# Editing a nanobody against ribosomal protein L29

The target is 50S ribosomal protein L29 from Acidobacteriota.

Target sequence: MESITLKLTPEEVKLLASLASDQLFRKEFIDPKMPGHKATPGEITMGKSLVGRLRLTLEQFSPKKIVARKTS

Starting nanobody, numbered sequentially along the chain: EVQLQASGGGLVQAGGSLRLSCAASGRFVSTYPIAWFRQAPGKEREFVTAISATGGLTSYTDSVKGRFTISRDNAKNTVYLEMNSLKPEDTAVYYCATLLPSSLGPLGNPNDIDYWGQGTQVTVSS

All structures and binding outcomes here are computed predictions, not measurements.

(1) The binder carrying serine 102 to glycine, in CDR3, is predicted to bind about as well as the starting design, which remains the current lead. Ser102 has no steady target contact, and glycine only brushes the target's Lys48. Removing the side chain therefore seems to cost little.

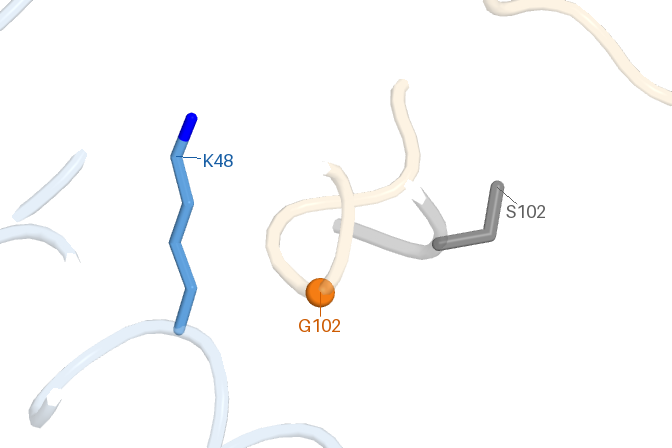
Serine 102 to glycine beside target Lys48, with the old side chain gray, the new one orange and target residues blue. Throughout, dashed lines are the polar contacts of just the one model drawn; a bond that most other predictions lack is treated as absent in the text.

(2) The predicted consequence of leucine 104 to tyrosine, in CDR3, is preserved binding. Leucine grazes the target's Lys48, whereas the larger ring packs against both Lys48 and Thr45. In CDR1, Thr31 gains contact with target Lys14 but loses a hydrogen bond to target Arg55. The added packing brings no net benefit, and the edit is not kept.

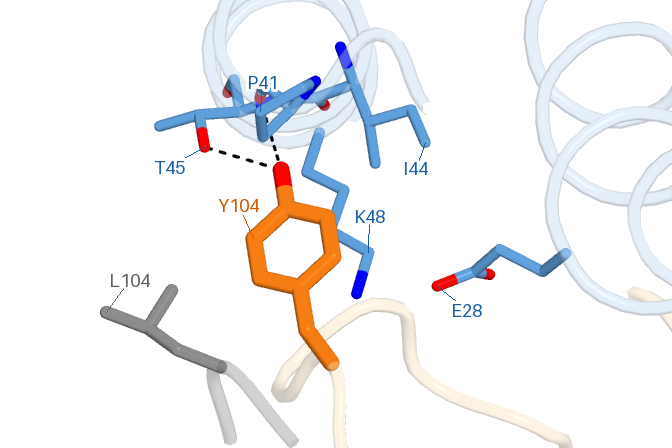
Leucine 104 to tyrosine near target Thr45 and Lys48, with the old binder laid onto the new pose.

(3) By the model's reckoning, the variant with leucine 57 to arginine in CDR2 and glycine 105 to asparagine in CDR3 binds far more weakly than the current lead. Originally, Leu57 packs against the target's Phe25 and Arg26, and the Gly105 backbone hydrogen-bonds to target Lys48. The variant yields no reliable pose, so its contacts cannot be read. Charge repulsion at 57 and lost backbone freedom at 105 are both possible causes.

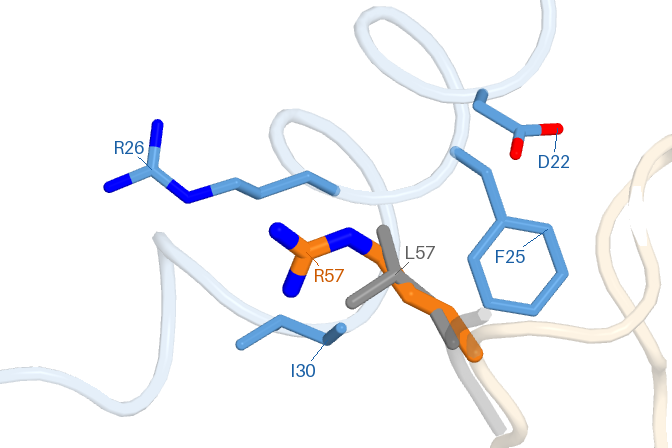
Leucine 57 to arginine, with target Asp22, Phe25, Arg26 and Ile30.

(4) Once threonine 54 to asparagine in CDR2 and leucine 104 to alanine are introduced, predicted binding weakens. Asn54 keeps threonine's hydrogen bonds to the target's Asp22 but gives up packing on target Ser18. Alanine, like leucine, scarcely reaches target Lys48. CDR1 also loses hydrogen bonds to target Ser18 and Arg55 and packing on Glu59. These scattered losses may add up, but neither edit can be singled out.

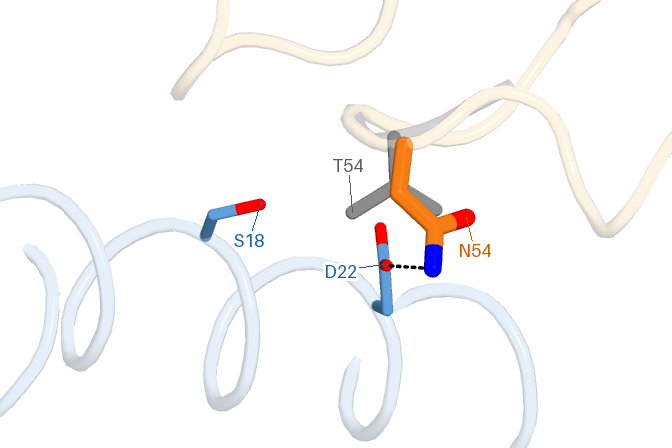
Threonine 54 to asparagine beside target Ser18 and Asp22.

(5) The binder carrying threonine 54 to leucine and glycine 108 to tryptophan, the latter in CDR3, is expected to match the current lead. Leu54 cannot make threonine's side-chain hydrogen bond to the target's Asp22, but it keeps the backbone bond and extends its packing to target Leu19. Trp108 rests on target Phe29, which glycine hardly meets. New nonpolar contact may offset the lost polar bonds, including one from binder Ser30 to target Ser18. Neither edit is kept.

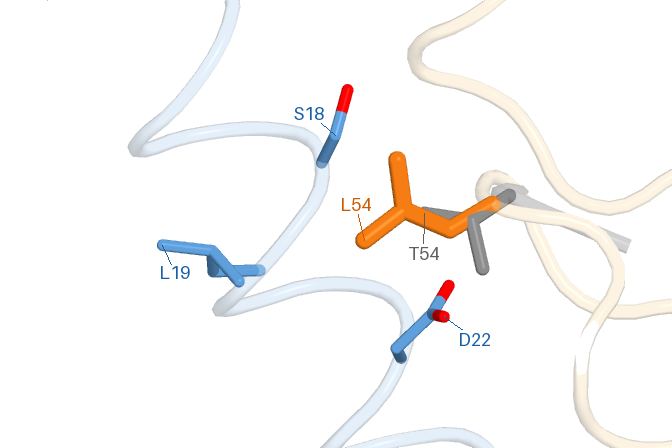
Threonine 54 to leucine among target Ser18, Leu19 and Asp22.

(6) The computed consequence of leucine 57 to arginine with glycine 108 to proline is weakened binding. Arg57 still packs on the target's Phe25 and Arg26, but it puts a positive charge next to that of Arg26. Pro108 adds packing on target Phe29 while restricting the loop's backbone. Both variants containing Arg57 fare worse, which suggests repulsion, although neither tests it alone.

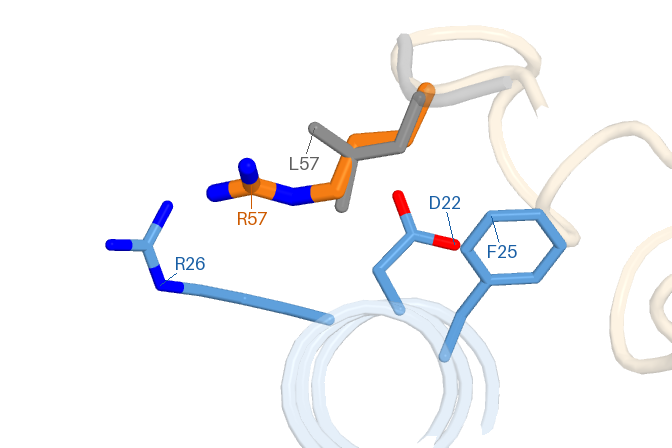
Leucine 57 to arginine beside target Asp22, Phe25 and Arg26.

(7) By the model's reckoning, the leucine 104 to isoleucine variant is as good a binder as the current lead, which stays unchanged. The faint contact with the target's Lys48 disappears. Since tyrosine is also neutral here, this side chain appears to contribute little in the starting design.

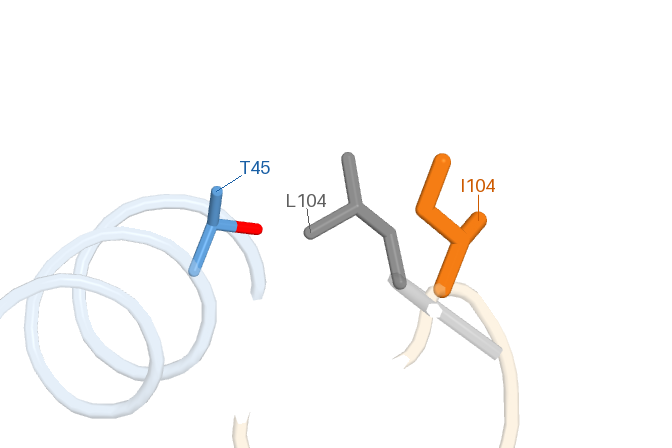
Leucine 104 to isoleucine near target Thr45.

(8) Once phenylalanine 28 to isoleucine is introduced in CDR1, predicted binding is neither tighter nor weaker. Isoleucine packs on the target's Leu58 and Glu59 just as phenylalanine does, so an aromatic ring seems unnecessary here. The edit is not carried forward.

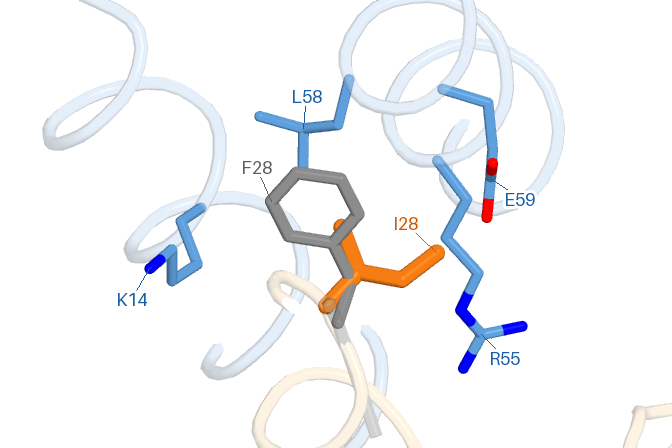
Phenylalanine 28 to isoleucine, with target Lys14, Arg55, Leu58 and Glu59.

(9) The binder carrying threonine 31 to histidine in CDR1 and threonine 58 to tryptophan in CDR2 is predicted to underperform the current lead. Thr31 packs on the target's Ala17 and hydrogen-bonds to its Ser21 and Arg55. Histidine trades all of this for packing and a hydrogen bond at target Lys14. Binder residue 58 stays peripheral, only skimming target Phe25 as tryptophan. The lost network at 31 is the likelier cause, perhaps because a ring cannot fit where the compact threonine sits.

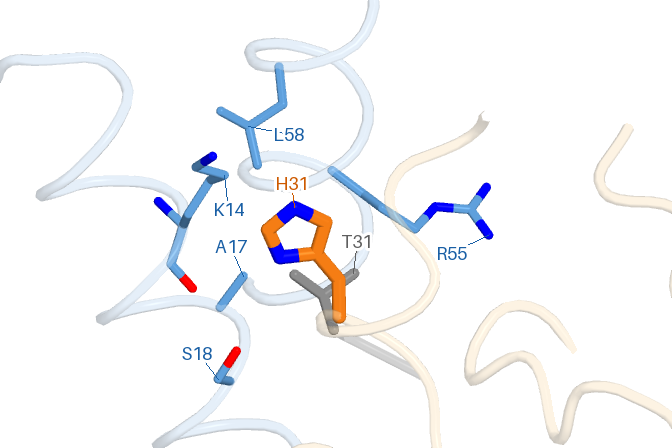
Threonine 31 to histidine, with target Lys14, Ala17, Ser18 and Arg55.

(10) The predicted consequence of tyrosine 32 to proline in CDR1 and leucine 107 to phenylalanine in CDR3 is weakened binding. Proline loses most of tyrosine's packing on the target's Arg55. Phe107 keeps leucine's contacts with target Glu28 and Phe29, reaches Leu24 and Lys48, and forms a backbone hydrogen bond to Glu28. However, the pose shifts, and binder Val29 replaces Phe28 against target Leu58 and Glu59. Richer contact at one position evidently need not improve the whole interface.

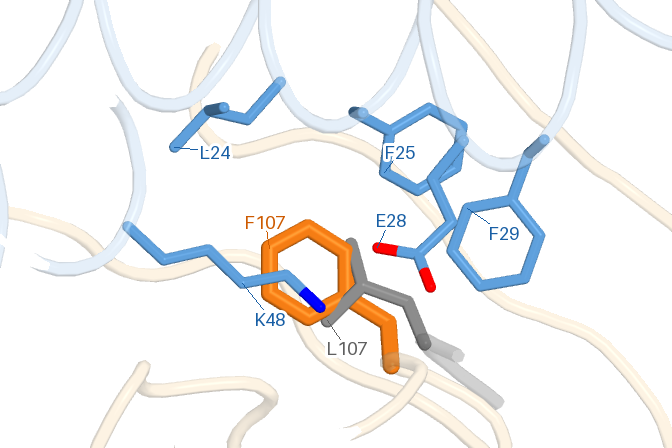
Leucine 107 to phenylalanine among target Leu24, Phe25, Glu28, Phe29 and Lys48.

(11) By the model's reckoning, the glycine 108 to serine variant is a stronger binder, and it becomes the current lead. Serine, like glycine, makes only glancing contact with the target's Phe29. Binder Thr31 gains packing on target Lys14 and loses its backbone bond to target Ser21. These contacts do not explain the gain, though serine may favor a useful loop shape.

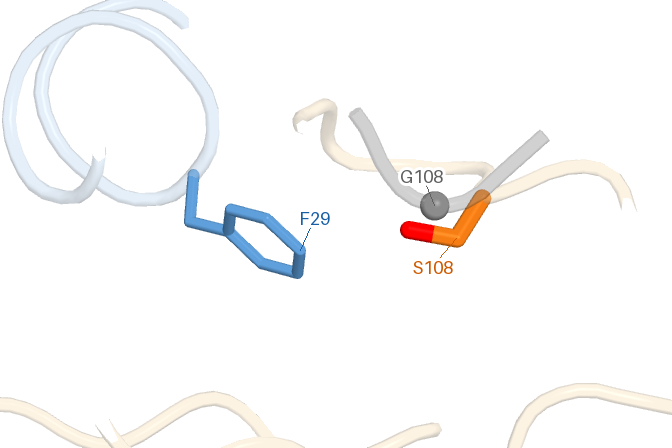
Glycine 108 to serine beside target Phe29.

(12) Once leucine 99 to glutamine and proline 106 to arginine are introduced in CDR3, predicted binding tightens, and both edits join the current lead. Gln99 gives up leucine's packing on the target's Phe29. Arg106 packs on target Glu28, which proline only grazes, and the opposite charges may help, although no salt bridge is seen. Binder Pro101 leaves target Lys48, gaining packing on Leu56 and a backbone hydrogen bond to Arg55, while Thr31 recovers its bond to target Ser21. The pair may act by reseating the loop.

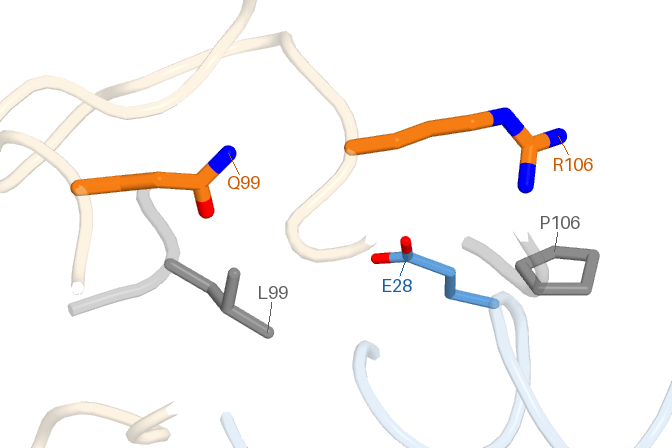
Proline 106 to arginine and leucine 99 to glutamine, with target Glu28 and the old binder laid onto the new pose.

(13) The binder carrying phenylalanine 28 to leucine and proline 33 to phenylalanine, both in CDR1, is expected to bind far more weakly than the current lead. Phe28 in that design packs on the target's Lys14, Leu58 and Ser62, whereas leucine meets Leu58 and Glu59. Phe33 contacts target Phe25 as proline does, but binder Pro101 loses its new contacts with target Arg55 and Leu56. Because isoleucine is tolerated at 28 in variant 8, suspicion falls on 33, where added bulk or the loss of proline's rigidity could disturb the fit.

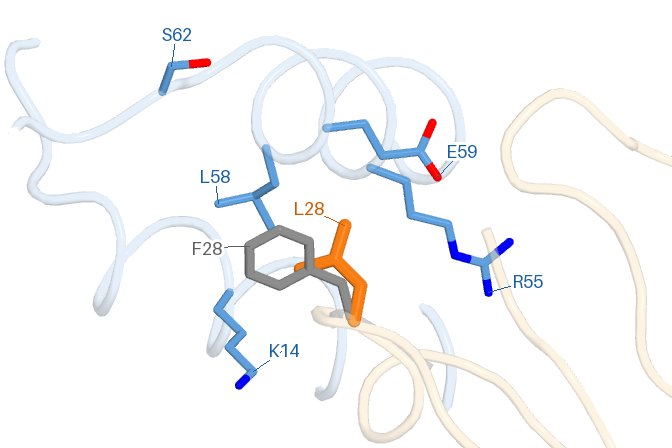
Phenylalanine 28 to leucine, with target Lys14, Leu58, Glu59 and Ser62.

(14) The computed consequence of phenylalanine 28 to serine with serine 102 to glycine is strengthened binding, and this variant becomes the current lead. Ser28 has no lasting target contact. Ser102 has come to pack on the target's Gly52, while glycine only brushes Gly52 and Lys48. Binder Ser30 also loses its bond to target Ser18. Contacts diminish, so they do not account for the improvement. Gly102 alone is neutral in variant 1, but that earlier background cannot settle which edit helps here.

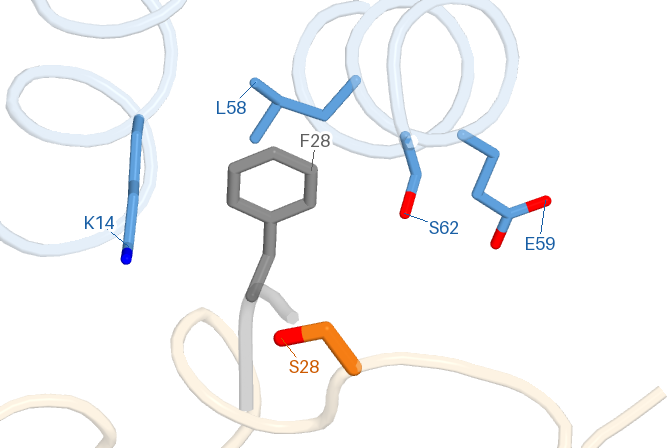
Phenylalanine 28 to serine, with target Lys14, Leu58, Glu59 and Ser62.

(15) By the model's reckoning, the variant with leucine 57 to valine and threonine 58 to serine equals the current lead in binding. Valine retains packing on the target's Phe25 and Arg26 and adds Ile30, while Ser58 stays as marginal as threonine. A smaller nonpolar side chain seems adequate at 57. Neither edit is kept.

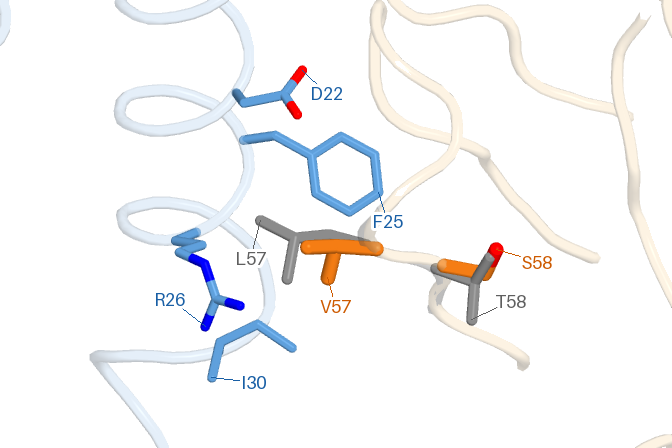
Leucine 57 to valine and threonine 58 to serine, with target Phe25, Arg26 and Ile30.

(16) Once leucine 100 to phenylalanine and leucine 107 to lysine are introduced in CDR3, predicted binding becomes far weaker. Leu107 packs on the target's Phe29 and bonds through its backbone to target Glu28, whereas lysine makes no steady contact. Residue 100 goes from grazing target Arg55 to packing on Phe29. The pose shifts, and binder Pro101 loses its hold on Arg55. A charged side chain may suit the aromatic surface poorly, though Phe100 could also displace the loop.

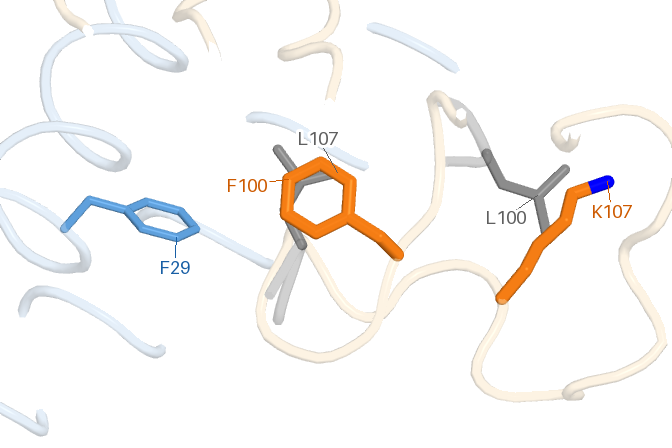
Leucine 107 to lysine and leucine 100 to phenylalanine, with target Phe29 and the old binder laid onto the new pose.

(17) The binder carrying proline 101 to valine and arginine 106 to tyrosine is predicted to underperform the current lead. Valine still packs on the target's Arg55 and Leu56 but lacks proline's contact with Gly52 and its backbone bond to Arg55. Tyr106 packs on target Glu28 without arginine's complementary charge. Either loss could contribute.

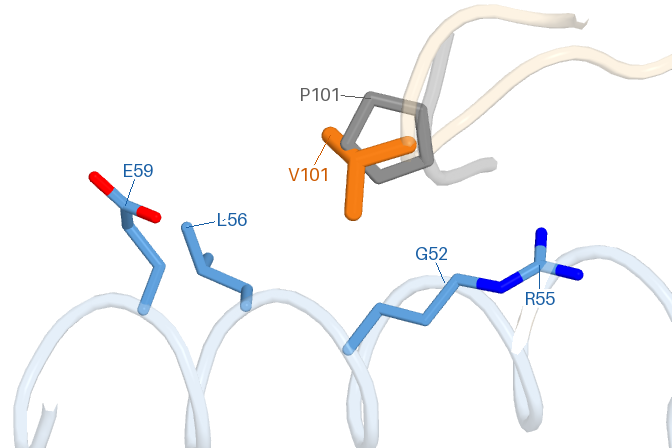
Proline 101 to valine among target Gly52, Arg55, Leu56 and Glu59.

The best design overall is variant 14, predicted to bind far better than the start and with a confidently modelled interface. It carries Ser28, Gln99, Gly102, Arg106 and Ser108.

Final sequence: EVQLQASGGGLVQAGGSLRLSCAASGRSVSTYPIAWFRQAPGKEREFVTAISATGGLTSYTDSVKGRFTISRDNAKNTVYLEMNSLKPEDTAVYYCATQLPGSLGRLSNPNDIDYWGQGTQVTVSS

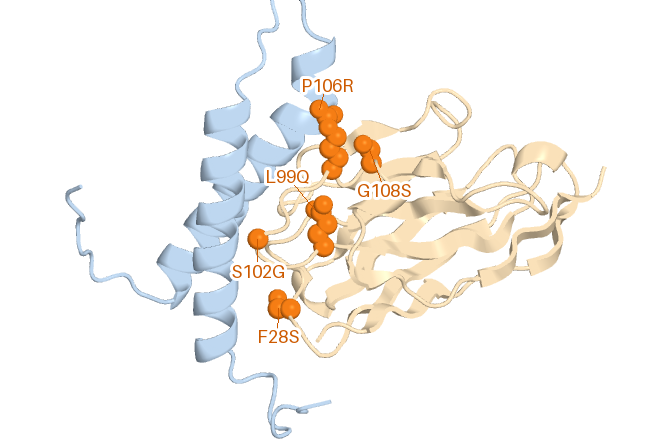
The final complex, with the target pale blue, the binder pale orange and side chains that differ from the start as orange spheres.

The predictions favor a binder that covers the target's exposed Phe25 and Phe29 with mostly nonpolar side chains, here Pro33, Phe47, Ala50, Leu57 and Leu107. Polar contacts surround this patch. Binder Ser52, Ala53 and Thr54 hydrogen-bond to target Asp22, though leucine is tolerated at 54 alongside Trp108. The compact Thr31, together with Tyr32 and Pro101, holds target Arg55, and the backbone at binder positions 104 and 105 bonds to target Lys48. Target Glu28 is met by Arg106, the Leu107 backbone and Ser108, which hydrogen-bonds to it in the final model. Binder positions 28 and 102 need no large side chain.

The predictions disfavor positive charge at binder positions 57 and 107, bulky rings at 31 and 33, and replacement of Gly105, Tyr32 or Pro101, although each of these cautions rests on paired edits. Above all, they favor keeping the loops seated along the target's helices over simply adding contact.